The starting design was an 83-residue minibinder set against the helicase ATP-binding domain of the RNA replication protein of Foxtail mosaic virus.

Target sequence: DVMAGKTGAILKQQPFEWKTTLKRKTKEEPKEIHLAVLHGAGGSGKSYALQEFMRNNSDTPITVILPTNELRADWKKKLPAHDKDTFMTYENALLCPRGDIFIMDDYTKLPRGYIEAFVQNAPALSLLILTGDPNQAEHFETTEDNEINSLAPASVVFGKFSRYHI

Starting binder sequence: ELKFELLSAKAGYGEPGKRPDSIEIEAKDEKGEIYSLNLAKLPGLIKDEKELSDLFEELREVANDEEKFYKTIAKILTVLLKQ

A model of the two together, with the target as the first chain:
Amino acid sequence: DVMAGKTGAILKQQPFEWKTTLKRKTKEEPKEIHLAVLHGAGGSGKSYALQEFMRNNSDTPITVILPTNELRADWKKKLPAHDKDTFMTYENALLCPRGDIFIMDDYTKLPRGYIEAFVQNAPALSLLILTGDPNQAEHFETTEDNEINSLAPASVVFGKFSRYHI
Amino acid sequence: ELKFELLSAKAGYGEPGKRPDSIEIEAKDEKGEIYSLNLAKLPGLIKDEKELSDLFEELREVANDEEKFYKTIAKILTVLLKQ
């Protein structure tokens, strides 16, 4: 039936198949990636837990990727001892994905396919931490180019790591 | 100022007799909203089972104090990072 067909097509666009397309770049053995997903309603302290984690591990290089400059400024205010390059908007992070540990806060606001592309484009990546509310509205795409629109929303791709379902 | 009820905090096993390779934490606030932390299967396995188990019990003990709850989550992440 129609929903099963769409589910099958979405699964064939699996985000980890994006990283396996590294065949075009090299035959090198891909680095193993660990994924942690924190879900909870908006206004919860999910960011606070991660900020406390970073505060307690200030000698560990971690990059925080934010969907907006407003969130970026808030994280910088909360973690003033961290280097200014620790906190990046998602566009800038994709251009220069250096490091092996990343946090993506409010990940459901990121465009479809962004996380998959980041994973494919970040060869040193070993740990990705996502936090967000899978029940919030996804990022709206207004482009007439439908290549990105054929991809599953981030909340669909990564929401399976939570018992809280839509 | 949220108060949580810890619904589960456990490590998962991919194979009996082996060290755990995943973590699931789930809690509910007083409005009924669900919060979760899930780690995908970790190929390096969780090495310090006792420290993690003690932190799961701490998480239950402090669930009604939002700040302590989040600080305990941060400790759990720290244990996992250092393995």

Every structure and binding outcome described here was predicted by computer, not measured.

The binder's third strand paired with a target strand, with backbone hydrogen bonds running from binder S36, N38 and A40 to target H39, V37 and L35. Alongside it, the binder's second helix lay against the target helix carrying Y48, A49, E52 and F53. Each mutant of the binder was compared with the parent sequence, meaning the best design up to that point.

The first mutant combined E33→Y, Y35→T and N38→L in the third strand with T78→E in the second helix, and it scored below the starting design. Binder Y35 had rested on target G40 and S44, while binder N38 and T78 had hydrogen-bonded to the target's F161 backbone and N57, respectively. Disturbing these contacts may have mattered, but the mutant could not be placed reliably.

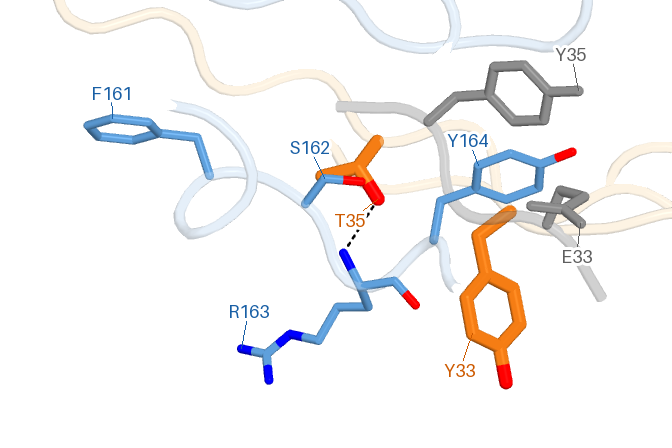
Y35→T and E33→Y near target F161, R163 and Y164, with the old binder laid onto the new pose; old side chains are gray, new ones orange and target residues blue. Only one of the repeated predictions is pictured each time, with dashes for its possible hydrogen bonds; the discussion ignores those that don't recur across predictions.

Together, L39→W, E66→H and A74→L were computed to be strongly unfavorable. Binder L39 had touched target A36, and binder A74 had sat against target E52 and F53. No dependable pose emerged, so crowding by the larger side chains was only a plausible explanation.

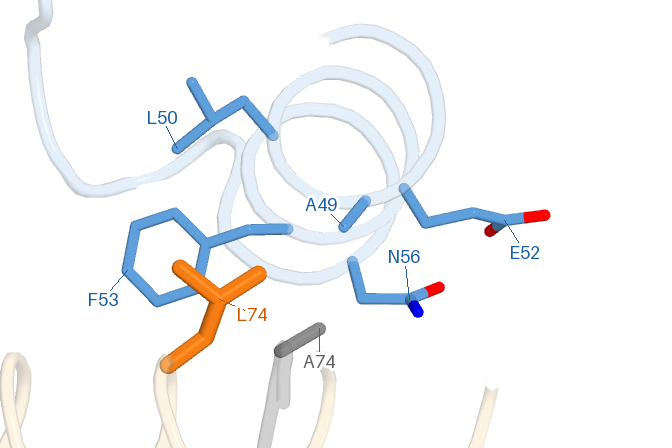
A74→L beside target A49, E52 and F53.

Pairing L42→G, in the loop after the third strand, with E67→K in the second helix scored far above the starting design and gave a new parent sequence. Glycine kept only a glancing contact with target H34, against which binder L45 now settled. Lysine lay on target Y48, as glutamate had. A more flexible loop or a positive charge near target E52 might have helped, but the two effects were not separated.

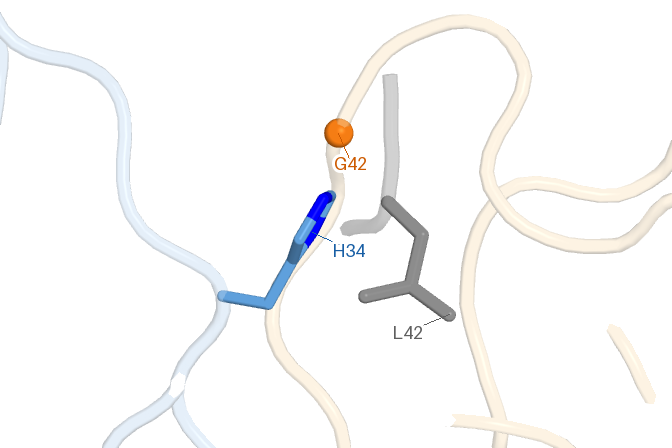
L42→G next to target H34.

A11→P with N38→I scored about level with the parent sequence and was not kept. Binder position 11 made no lasting target contact in either form. Isoleucine at 38 touched target F161 and S162 and preserved the hydrogen bond to target V37, which uses only main-chain atoms.

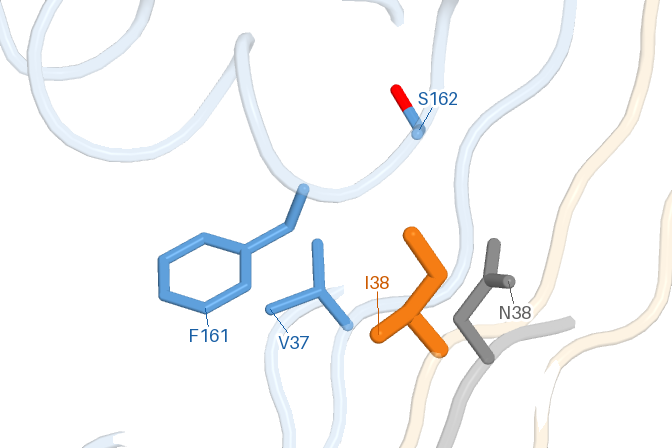
N38→I with target V37, F161 and S162.

The helix swaps K71→R and T78→W scored far below the parent sequence. Binder K71 had lain across target Y48 and E52, and binder T78 had hydrogen-bonded to target N57. Arginine conserves charge, whereas tryptophan replaces a small polar group with a bulky ring, making it the likelier cause, although the mutant's placement was too uncertain to tell.

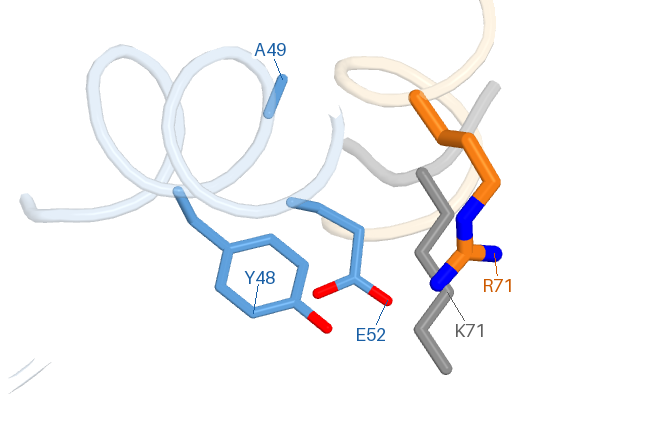
K71→R with target Y48, A49 and E52.

A mutant carrying K41→Y in the loop and L81→W near the helix end was computed to be highly unfavorable. Tyrosine reached target L22 and H34. Tryptophan stayed on target F53 and T60 but traded target N57 for R24, I101 and L127. Meanwhile, binder A40 lost target F161 and binder L45 lost target H34, suggesting that the rings were accommodated at the expense of the fit elsewhere.

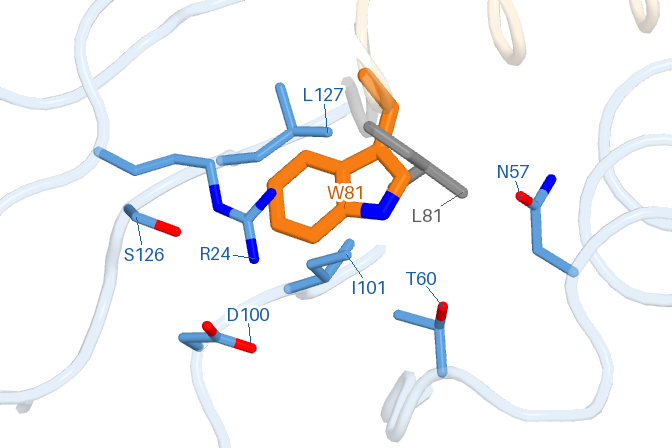
L81→W among target R24, T60, I101 and L127.

S36→Y, A74→M and L81→T, made together, scored well below the parent sequence. The first two swaps enlarged small residues, one paired with target H39 and the other facing the target helix, while the third shortened a hydrophobic side chain on target F53. Any of them could have spoiled the fit, and the prediction offered no trustworthy arrangement.

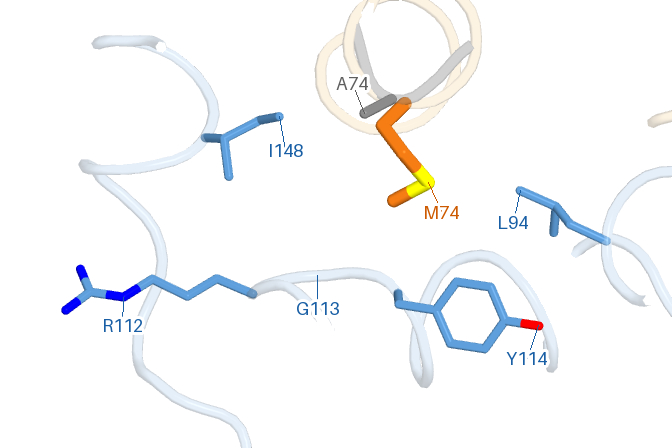
A74→M near target L94, R112 and Y114, with the old binder laid onto the new pose.

The combination of Y35→F, N38→E, E66→A and Y70→N was computed to be favorable, and all four swaps entered the parent sequence. Where binder Y35 had touched target G40 and A41, phenylalanine lay against target L38, S44 and K46. Binder E38 added contact with target F161, and binder A66 had no steady partner. Binder N70 kept the old tyrosine's neighbors and hydrogen-bonded to the backbone of target S44, a residue that binder F4 now also touched. A closer fit around this target loop may explain the gain, though no swap could be credited alone.

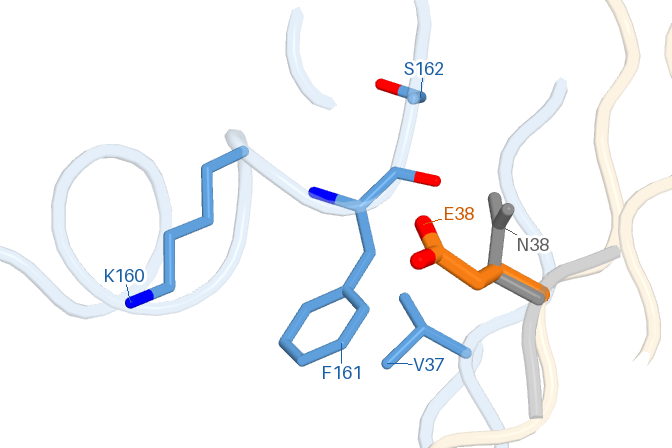
N38→E with target V37, K160 and F161.

E26→D in the second strand and L37→I in the third scored far below the new parent sequence. Aspartate only grazed target R163 and H165, and isoleucine still met target L38, although binder F35 lost its own contact with that leucine. These modest changes did not readily explain so large a drop.

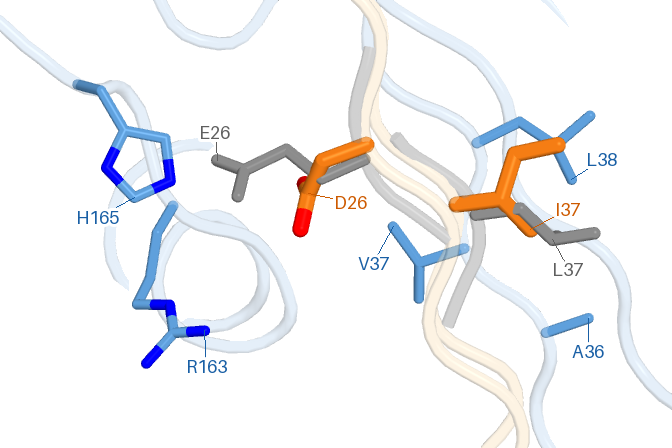
L37→I and E26→D with target L38, R163 and H165.

The set G32→S, E33→V and L81→F was computed to be very unfavorable. Binder position 33 moved from target A41 to Y164. Phenylalanine at 81 kept target F53 but left target N57 and T60 for A36, L127 and I129, and binder F35 came away from target L38 and S44. As with tryptophan, a ring at 81 coincided with losses elsewhere, perhaps by shifting the binder.

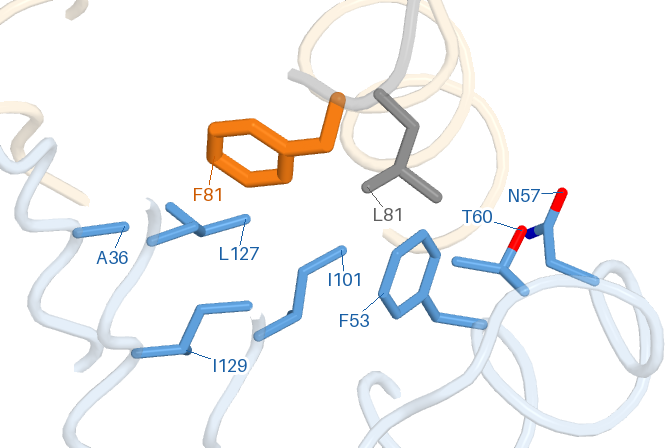
L81→F among target A36, F53, L127 and I129.

With S36→F, L45→S, K67→Y and A74→Y, the binder scored far below the parent sequence. The replaced residues had met target H39, H34, Y48 and the E52/F53 pair, respectively. Bulk at 36 and 74 was again a suspect, but the new contacts could not be established.

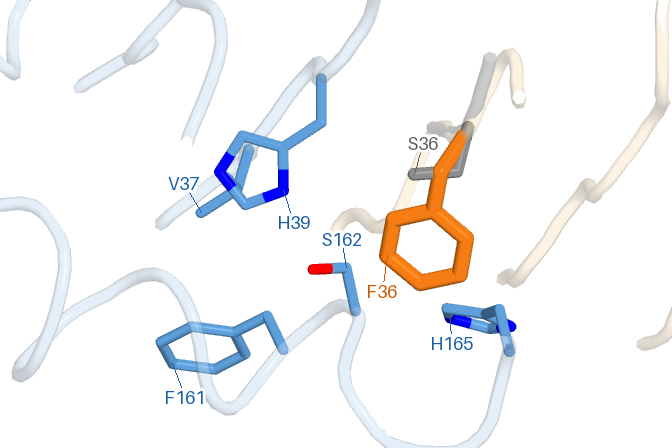
S36→F near target V37, H39 and S162.

L37→W, G42→S, K71→N and A74→L were jointly computed to be strongly unfavorable. Binder L37 had fitted against target L38, and binder K71 and A74 against the target helix. Like every mutant that enlarged A74, this one lacked a credible pose. That pattern suggested little room between the helices, although A74 was never changed alone.

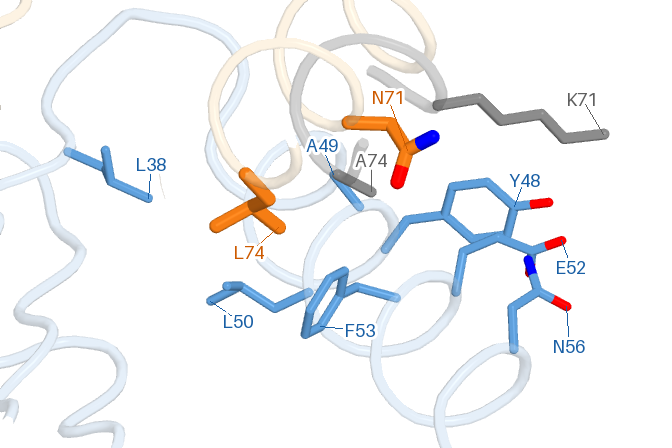
A74→L and K71→N facing target Y48, E52 and F53.

K41→G with L80→Y was computed to be roughly neutral, and the parent sequence stood. The glycine backbone hydrogen-bonded to target H34. Tyrosine, near the end of the second helix, retained leucine's contact with target L127 and also reached H34. The added contacts brought no clear predicted benefit.

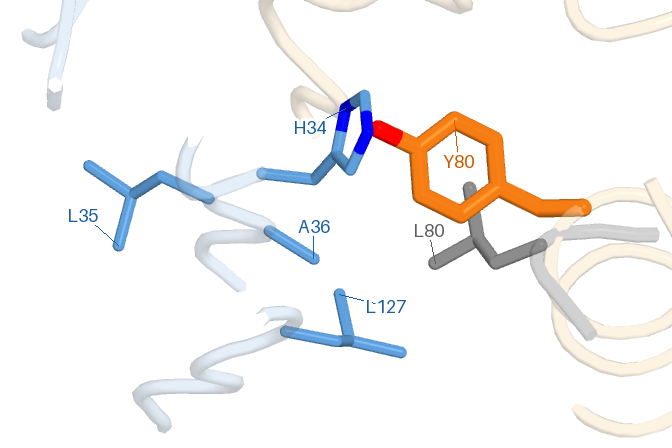
L80→Y beside target H34, L35, A36 and L127.

The mutant bearing F35→Y, L39→I, K67→E and N70→Y scored below the parent sequence. Binder I39 stayed on target A36, binder E67 hydrogen-bonded to target Y48, and binder Y70 kept the bond to target S44. However, binder Y35 held only target K46, and binder F4, E38 and K71 lost target S44, F161 and Y48, respectively. Looser packing may have outweighed the new bonding.

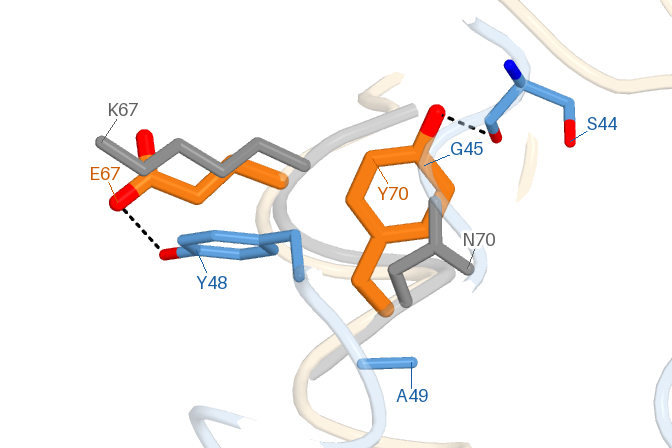
N70→Y and K67→E with target S44, G45, Y48 and A49.

G14→E, L39→A and L80→Y scored above the parent sequence and were carried forward. Binder E14, in a loop, had no stable target contact, and binder A39 still touched target A36. Binder Y80 now hydrogen-bonded to the backbone of target L35 while resting on target A36 and L127. Since the same tyrosine had appeared in a neutral mutant that retained L39, the smaller alanine may have made room for the ring.

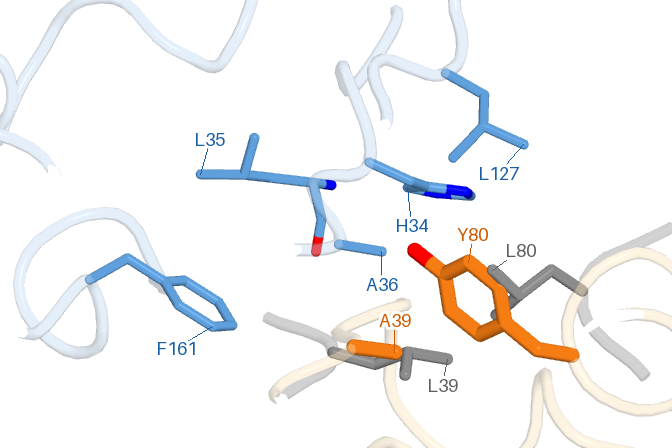
L80→Y and L39→A with target L35, A36 and L127.

F35→Y, E38→I, K67→E and N70→L scored about the same as this parent sequence and were not adopted. This time binder Y35 kept all of phenylalanine's partners. Binder I38 exchanged target F161 for S162 and H165, binder L70 gave up the hydrogen bond to target S44, and binder E67 gained one to target Y48. Gains and losses may have balanced.

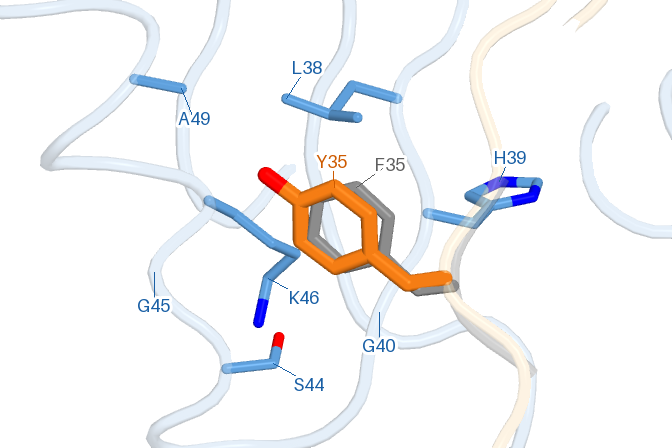
F35→Y with target L38, S44 and K46.

The best design therefore carried G14→E, Y35→F, N38→E, L39→A, L42→G, E66→A, E67→K, Y70→N and L80→Y. It scored far above the start, and its interface was predicted with confidence.

Final binder sequence: ELKFELLSAKAGYEEPGKRPDSIEIEAKDEKGEIFSLEAAKGPGLIKDEKELSDLFEELREVANDAKKFNKTIAKILTVYLKQ

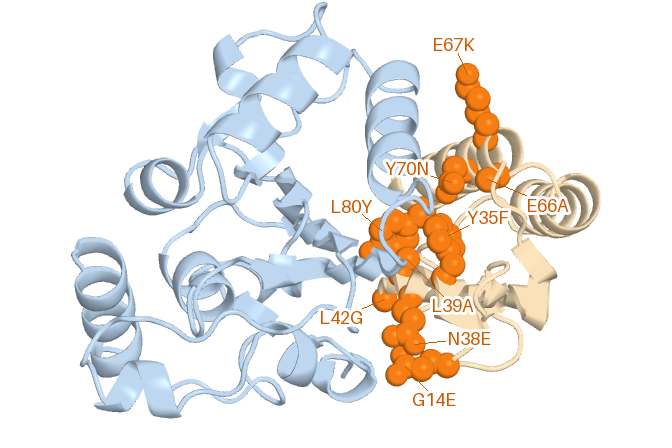
The whole final complex, with the target pale blue, the binder pale orange and side chains that differ from the start as orange spheres.

Against this target, the predictions favored a strand paired through binder positions 36, 38 and 40 with target H39, V37 and L35. Along it they favored an aromatic ring at 35 reaching target L38, S44 and K46, a small residue at 36 and leucine at 37, while 38 accepted varied side chains. Alanine at 39 was favored in company with tyrosine at 80, and glycine at 42 in company with lysine at 67.

On the binder helix, the preferred pattern was a residue at 70 covering target G45, Y48 and A49, lysine at 71, alanine at 74 against target E52 and F53, a small hydrogen-bonding residue at 78 for target N57, and leucines at 77 and 81 on target F53. The predictions argued against bulk at 36, 74 and 78, tryptophan at 37 or 39, and aromatic rings at 81, with the caution that each of these was seen only alongside other swaps.